# Side-chain changes in a nanobody designed against an anti-sigma factor antagonist

Target, an anti-sigma factor antagonist: MPAYHDTDAAFGMRAPHPEDPRVVALWGELDILAAHHLADRLQNLFPGQGGTLVADLRDVTFLDCSGLSMLLRVQERLRARQARLILVLTDPFLLRVIRLAGLADALRVAADLDSALSWPTRDVPA

Starting nanobody: DVQLQASGGGSVQAGGSLRLSCVASQNIFRRSVMGWYRQVPGSQRERVALISPRHPRYAGSVEGRFTISRDNAKNSIYLQMNNLKPEDSAVYYCRAVSEYEYWGQGTQVTVSS

Computed backbone of the complex, before any changes:
């Protein structure tokens, strides 16, 4: 077999959370390759109209403009189908990447899974 | 038998250093984000450090004192712990995550005043 990304997997998506299939964990380096390979898989996890998909990013080590664009694209595709995306992320460096990209108000970020799952059913302005 | 083997724990005085090692099978090592977690009795495990092939991440409480690294030839990760403090005392666990999650046995780190 040729030696490329299959033997050195740098990113991926784990099986949905056992108690809530709308929770999925991403891991590794969310870069241009991750954006190429994961976007369709994420949005195909459609949680139903009015539903919430939770993407747990606590095992992510790297997030750049391509990874952020992927998350925004998934969020917009879900919103168009009357669903929403909530991220779980605690790493201070990655949270700063989101803030410096100007996306602190554009992405829904929770500090833990419980907070993400109990997020208000409608987006109330601050 | 296809597991994570953690080692290198022990007792040191505050200000001392320890180096933890975790050996994984090749397929786990090459396909996972790996890292170190720690737990004191009665608390949840807390993240200490993570490493993908190119990028480490650290908990704020250990940044600047701990260094995580990979050795691809030995299918191993390491945690170099410098300037240890009593609050670093815990059982340290190695973890590997990809489509599945694997945990090693804990190794005790004890830092005395």
């Amino acid at each position: 077999m040729p030696a490329y990304h299959d033997t050195d997997a740098a990113f991926g998506m784990r099986a949905p959370h056992p108690e809530d299939p709308r929770v999925v964990a991403l891991w590794g380096e969310l870069d241009i390759l991750a954006a190429h390979h994961l976007a369709d898989r994420l949005q195909n996890l459609f949680p139903g109209q009015g539903g919430t998909l939770v993407a747990d990013l606590r095992d992510v080590t790297f997030l750049d403009c391509s990874g952020l664009s992927m998350l925004l694209r998934v969020q917009e595709r879900l919103r168009a189908r009357q669903a929403r995306l909530i991220l779980v992320l605690t790493d201070p460096f990655l949270l700063r990447v989101i803030r410096l990209a100007g996306l602190a108000d554009a992405l829904r970020v929770a500090a833990d899974l419980d907070s993400a799952l109990s997020w208000p059913t409608r987006d109330v302005p601050a | 038998d296809v597991q994570l083997q953690a080692s290198g724990g022990g007792s040191v005085q505050a200000g001392g250093s320890l180096r933890l090692s975790c050996v994984a099978s090749q397929n786990i090592f090459r396909r996972s984000v790996m890292g170190w977690y720690r737990q004191v009795p009665g608390s949840q495990r807390e993240r200490v450090a993570l490493i993908s092939p190119r990028h480490p991440r650290y908990a704020g409480s250990v940044e600047g004192r701990f260094t995580i690294s990979r050795d691809n030839a030995k299918n191993s990760i390491y945690l170099q712990m410098n300037n240890l403090k009593p609050e670093d005392s815990a059982v340290y666990y190695c973890r590997a995550v990809s489509e599945y999650e694997y945990w090693g046995q804990g190794t005790q780190v004890t830092v005395s005043s």

The site combines the target's acidic loop residues D8, E29, D31, D59 and D91 with T61 and the aromatic residues W27, F62 and F93. The nanobody meets it with all three CDR loops and framework residue R47. Numbering is sequential along each chain and follows no antibody scheme.

All structures and effects described here are model predictions that no experiment has verified. Each variant is made from and compared with the parent sequence, the best design up to that point. Changed residues always belong to the nanobody.

Variant 1 combines P53->L and Y58->D in CDR2 with R95->N and E101->W in CDR3. P53 rests against target A10, and R95 forms a salt bridge with target D59, while Y58 and E101 make no steady contact. By the model, the variant is far less likely to bind. It has no reliable placement on the target. Loss of the salt bridge may contribute, but the four effects cannot be separated.

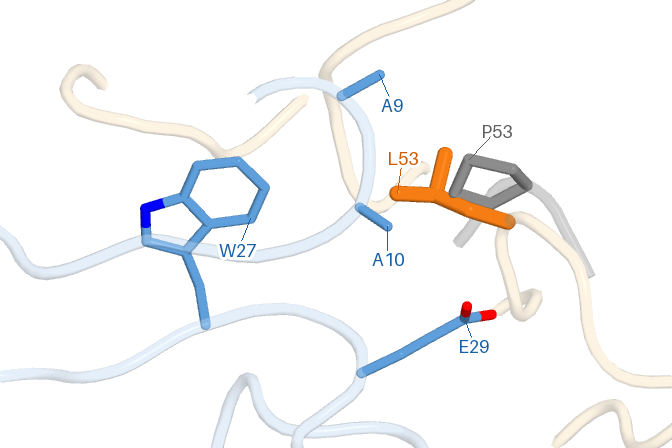
P53->L near target A9, A10, W27 and E29, with the old side chain in gray, the new one in orange and target residues in blue. These views use one predicted model apiece and draw its polar contacts as dashes; the text counts only contacts that most of the models share.

Variant 2 carries R54->N in CDR2 and V97->I in CDR3. R54 forms salt bridges with target E29 and D31, and V97 lies against target D59. The modelled interface deteriorates sharply. N54 hydrogen-bonds to E29 but loses both salt bridges, while I97 adds contact with target W27. A neutral amide is probably a poor substitute for arginine beside two carboxylates, although I97 may share responsibility.

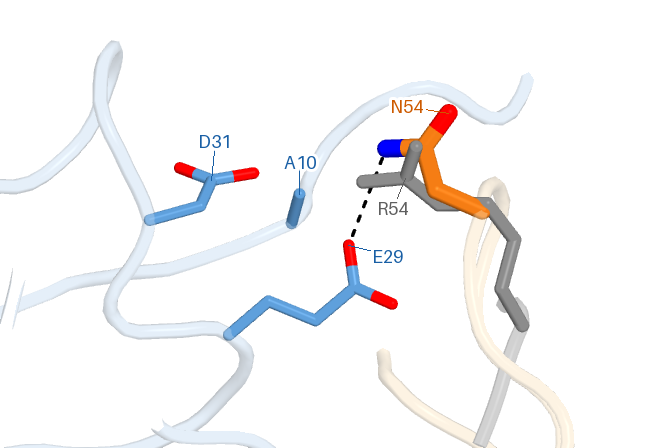
R54->N with target A10, E29 and D31.

Variant 3 makes the changes R31->M (CDR1), S52->K and R57->K (CDR2), and E99->L (CDR3). R31 and E99 only graze the target. S52 hydrogen-bonds to target E29 and T61, and R57 contacts target T61, D91 and F93. A much weaker binder is expected, and the model finds no dependable pose. One possible cause is that lysine is too long for the space serine fills.

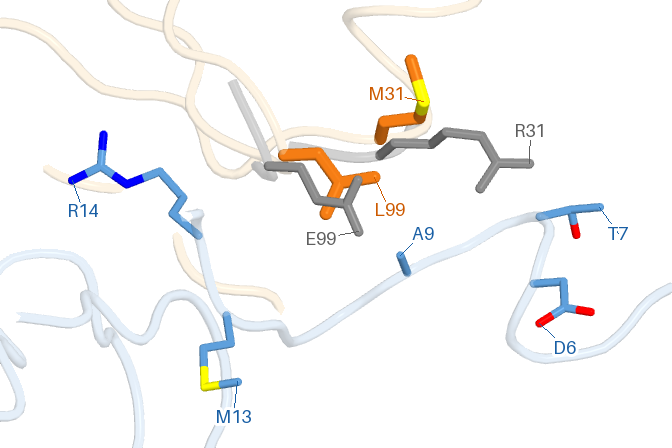
E99->L and R31->M laid onto the parent pose, with target D6, T7, A9, M13 and R14.

Variant 4 has the single change P53->K, at the CDR2 proline that touches target A10. It is more likely to bind, by the model, and becomes the parent sequence. K53 hydrogen-bonds to the backbone of target D8. A longer, flexible residue probably reaches this target loop more easily than proline does.

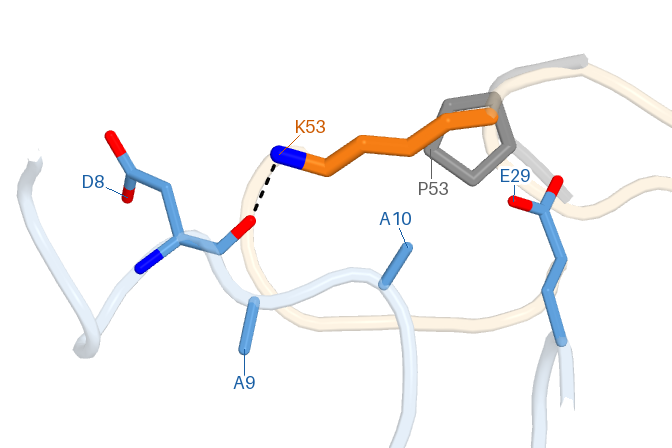
P53->K with target D8, A9, A10 and E29.

Variant 5 pairs R31->K in CDR1 with H55->Y in CDR2. R31 brushes target T7 and W27, and H55 sits against target E29, T61 and F62. The modelled interface improves, and both changes are carried forward. Y55 keeps the same partners, and K31 remains peripheral. New backbone hydrogen bonds link nanobody K53 to target E29 and nanobody S98 to target R14, so the benefit may be indirect.

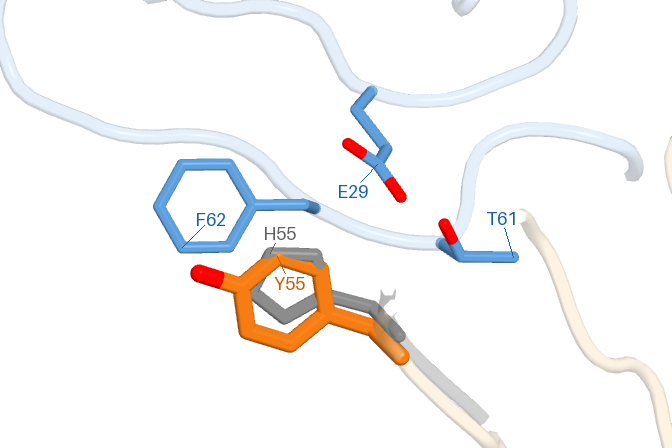
H55->Y with target E29, T61 and F62.

Variant 6 introduces L50->P, S52->H and Y55->F in CDR2, and S98->F in CDR3. The three CDR2 residues together cover target E29, D59, T61 and F62, while the S98 backbone bonds to target R14 and W27. The model rates binding as much less likely and yields no trustworthy complex. Proline may distort the strand leading into CDR2, or histidine may crowd position 52.

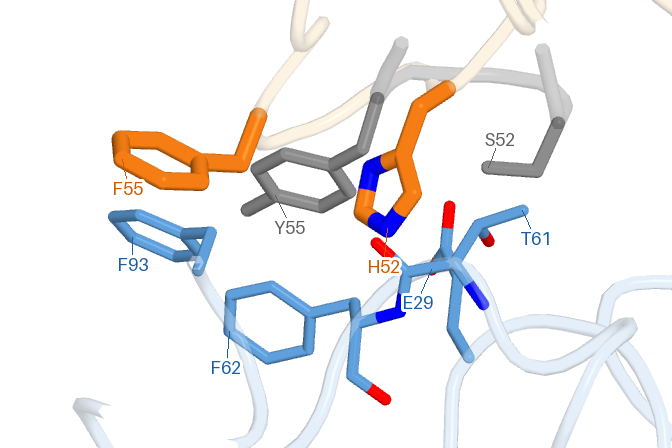
S52->H and Y55->F with target E29, T61, F62 and F93.

Variant 7 tests P56->S, at a CDR2 position with no steady target contact. Predicted binding is essentially unchanged, and the parent sequence stays. Serine also finds no partner, which probably explains the tolerance. The bond from nanobody S98 to target R14 disappears at no evident cost.

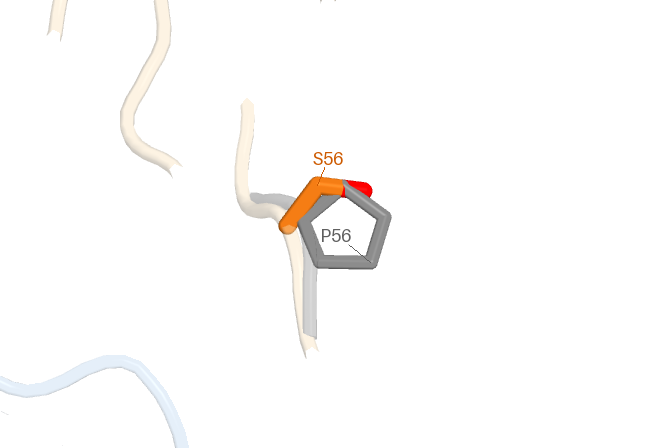
P56->S, with no target residue close enough to be drawn.

Variant 8 changes two CDR2 residues, Y55->N and R57->H. Y55 lies against target E29, T61 and F62, while R57 touches target T61 and F93 and forms a salt bridge with target D91. The variant is expected to be a far weaker binder. N55 retains only a glancing contact with T61. H57 hydrogen-bonds to T61 and D91 but loses F93 and the salt bridge, and nanobody R47 also loses its salt bridge to D91. Reduced aromatic packing and weaker charge pairing are both plausible causes.

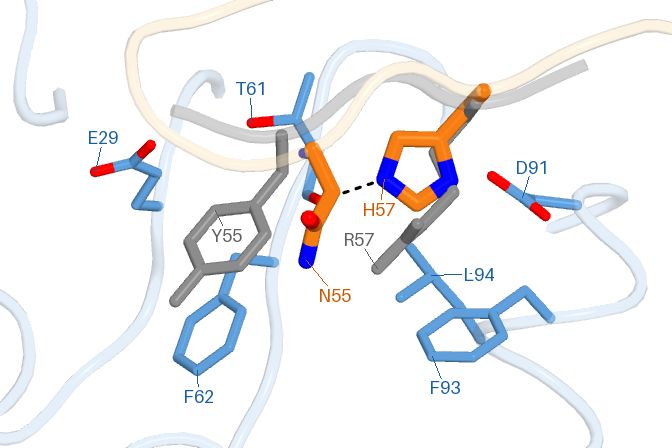
R57->H and Y55->N with target E29, T61, F62, D91, F93 and L94.

Variant 9 combines R30->K in CDR1 with L50->M, R54->G and R57->Y in CDR2. R30 pairs with target D8, R54 with target E29 and D31, and R57 with target D91, while L50 contacts target D59 and T61. The modelled interface deteriorates severely, leaving no well-defined pose. Removing two CDR2 cations from an acidic site is a likely contributor.

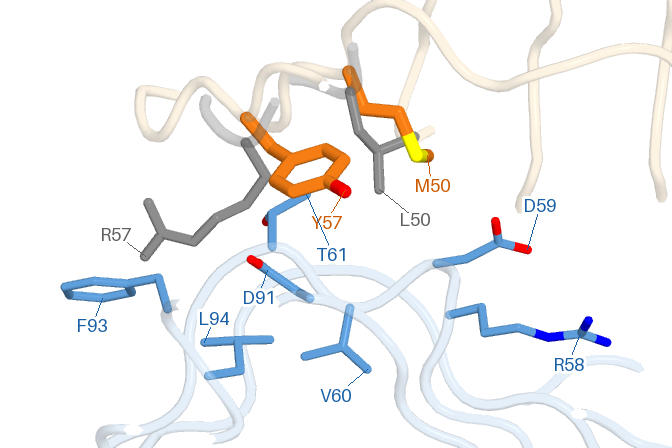
R57->Y and L50->M with target R58, D59, V60, T61, D91, F93 and L94.

Variant 10 carries L50->G and Y58->E, both in CDR2. L50 covers target D59 and T61, and Y58 skims target D91 and P92. Binding is far less likely, by the model, which cannot place the nanobody with confidence. Glycine removes a packing side chain, and glutamate may be repelled by D91.

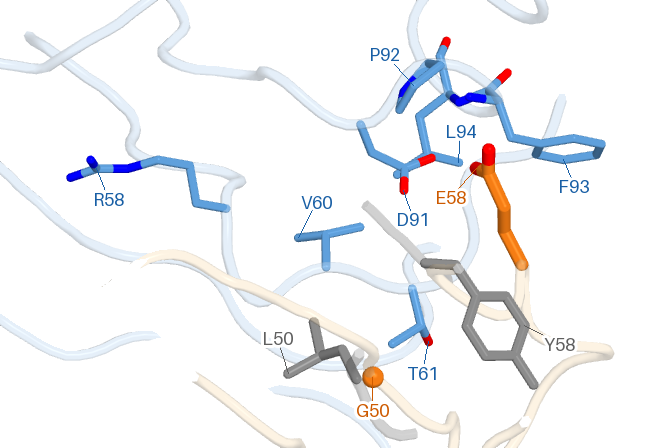
L50->G and Y58->E laid onto the parent pose, with target R58, V60, T61, D91, P92, F93 and L94.

Variant 11 makes the changes R30->P in CDR1 and L50->A, Y55->N and R57->G in CDR2. The arginines pair with target D8 and D91, while L50 and Y55 pack around target T61. A much weaker binder is predicted. P30, A50 and G57 make no steady contact, and N55 offers only a hydrogen bond to target E29. The smaller residues probably leave too much of the site uncovered.

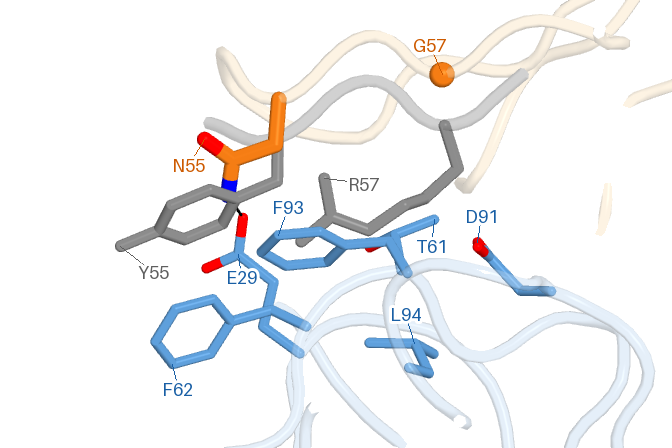
R57->G and Y55->N with target E29, T61, F62, D91, F93 and L94.

Variant 12 introduces F29->I and V33->A in CDR1, and Y55->H and P56->A in CDR2. V33 touches target W27, and Y55 touches target E29, T61 and F62, while F29 and P56 have no steady partner. The variant is expected to be a stronger binder and becomes the parent sequence. A33 still meets W27, and H55 contacts F62 and bonds to E29 through its backbone. Nanobody R30 gains a backbone hydrogen bond to target A9, and nanobody K53 and framework N72 engage target D8, while nanobody S98 loses some contact. Closer seating against the target's D8 loop may explain the gain, which cannot be assigned to any one change.

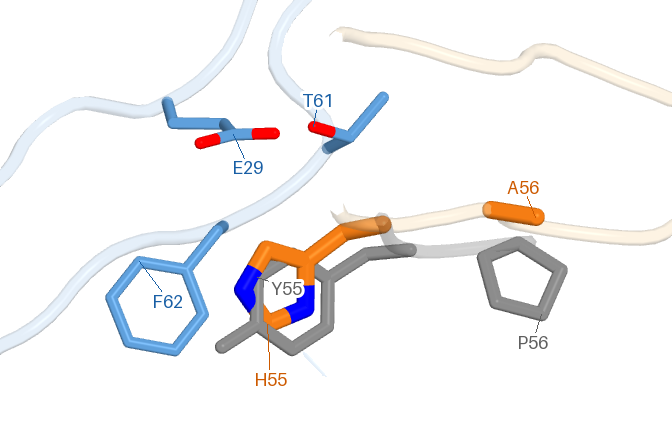
Y55->H and P56->A with target E29, T61 and F62.

Variant 13 has the single CDR3 change R95->L. R95 forms a salt bridge with target D59 but also lies near the like-charged target R14. The modelled interface deteriorates greatly. L95 makes no steady contact, and nanobody E101 now lies close to D59, acid against acid. The salt bridge appears to outweigh any repulsion from R14.

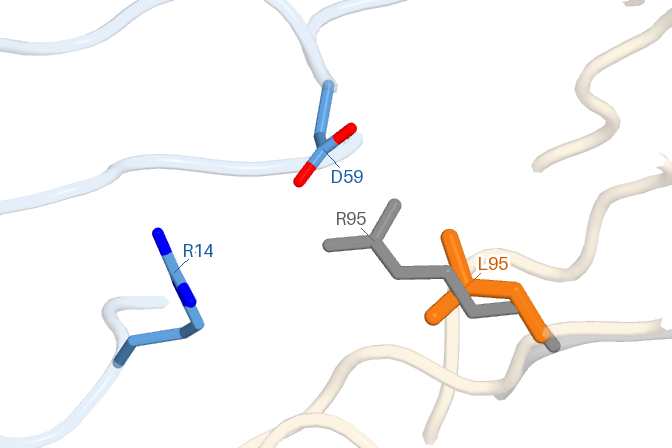
R95->L with target R14 and D59.

Variant 14 tests A33->P, at the CDR1 residue facing target W27. It is less likely to bind, by the model. P33 touches target W27 and G28, but the pose shifts. Nanobody R30 and K53 lose their packing on target D8, and R30 loses its bond to target A9, although R30 and K31 form new bonds to D8. Proline's constrained backbone probably seats CDR1 less favorably.

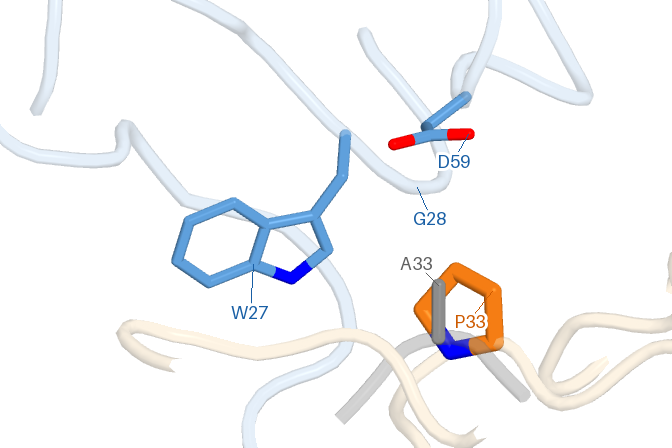
A33->P with target W27, G28 and D59.

Variant 15 carries K53->M in CDR2. K53 lies against target D8 and A10, and its backbone bonds to target E29. Expected binding strength stays about the same, so lysine is retained. M53 preserves these contacts and adds target A9, while nanobody N72 loses its bond to D8. Reach and flexibility seem to matter more here than charge.

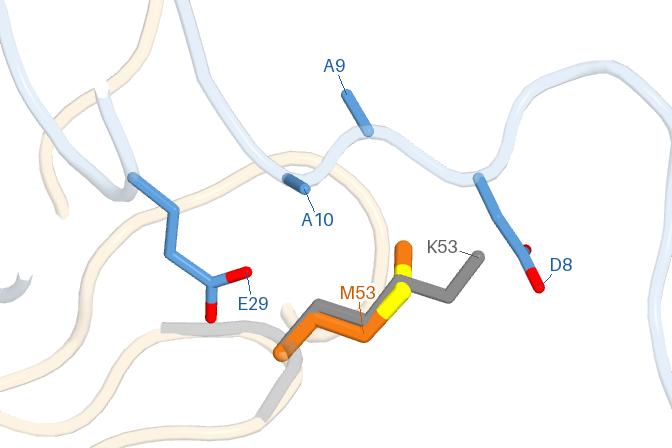
K53->M with target D8, A9, A10 and E29.

Variant 16 makes the CDR1 change R30->K. R30 packs against target D8 and shares a backbone hydrogen bond with target A9. The modelled interface holds steady, and arginine is kept. K30 maintains both contacts and adds a bond to the backbone of target D6. Either long, basic side chain appears to suit this acidic loop.

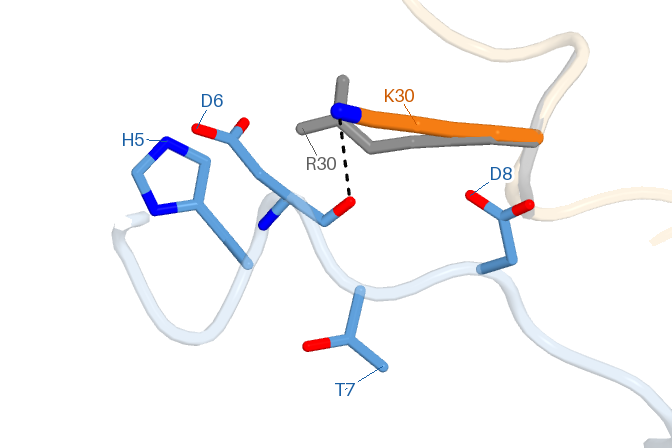
R30->K with target H5, D6, T7 and D8.

Variant 17 pairs S32->K in CDR1 with S98->Y in CDR3. S32 has slight contact with target W27, and the S98 backbone bonds to the same residue. The variant is expected to be a weaker binder. Both new side chains pack against W27, and nanobody K32 and K31 bond to the backbone of target T7 and D8, respectively. However, nanobody R30 and K53 lose the same contacts as in variant 14. The added bulk probably displaces a better arrangement.

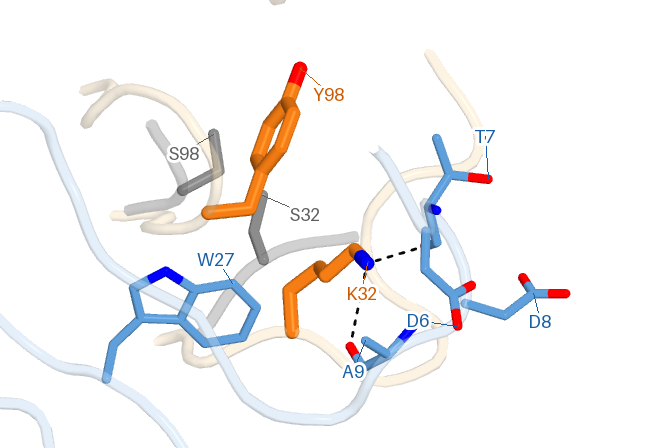
S32->K and S98->Y with target D6, T7, D8, A9 and W27.

The best design is variant 12, which has a confidently modelled interface and is far more likely to bind than the starting nanobody, by the model. It carries F29->I, R31->K, V33->A, P53->K and P56->A, with position 55 back at histidine.

Final nanobody: DVQLQASGGGSVQAGGSLRLSCVASQNIIRKSAMGWYRQVPGSQRERVALISKRHARYAGSVEGRFTISRDNAKNSIYLQMNNLKPEDSAVYYCRAVSEYEYWGQGTQVTVSS

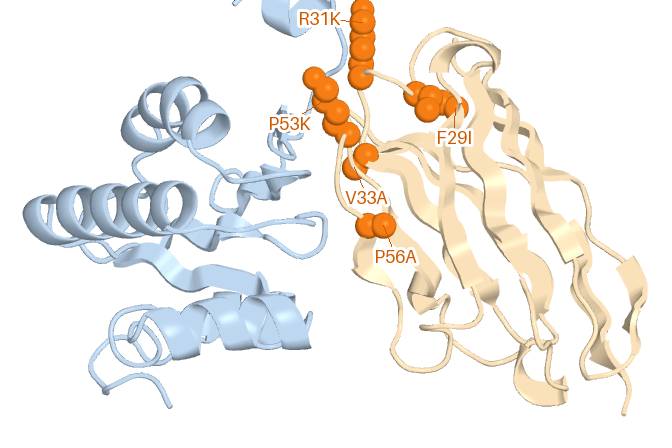
The final complex, with the target in pale blue, the nanobody in pale orange and side chains that differ from the start as orange spheres.

For this target, the predictions favor a binder that places positive charges against the acidic residues. Nanobody R95 pairs with target D59 and has the clearest support, since its replacement alone is very costly. R54 pairs with target E29 and D31, and R47 and R57 with target D91. Around target E29, T61 and F62, the favored nanobody residues are leucine at 50, a small hydrogen-bonding serine at 52, and histidine or tyrosine at 55. The evidence for 50, 52, 54, 55 and 57 comes only from combined changes, and R47 is never varied.

Against the target's D8 loop, the predictions favor long, flexible side chains: arginine or lysine at nanobody position 30, and lysine or methionine at 53. Alanine or valine at 33 fits target W27, and position 56 tolerates proline, serine or alanine. They argue against removing the interface cations, shrinking the CDR2 packing residues, placing proline at 33, or enlarging 32 and 98 together.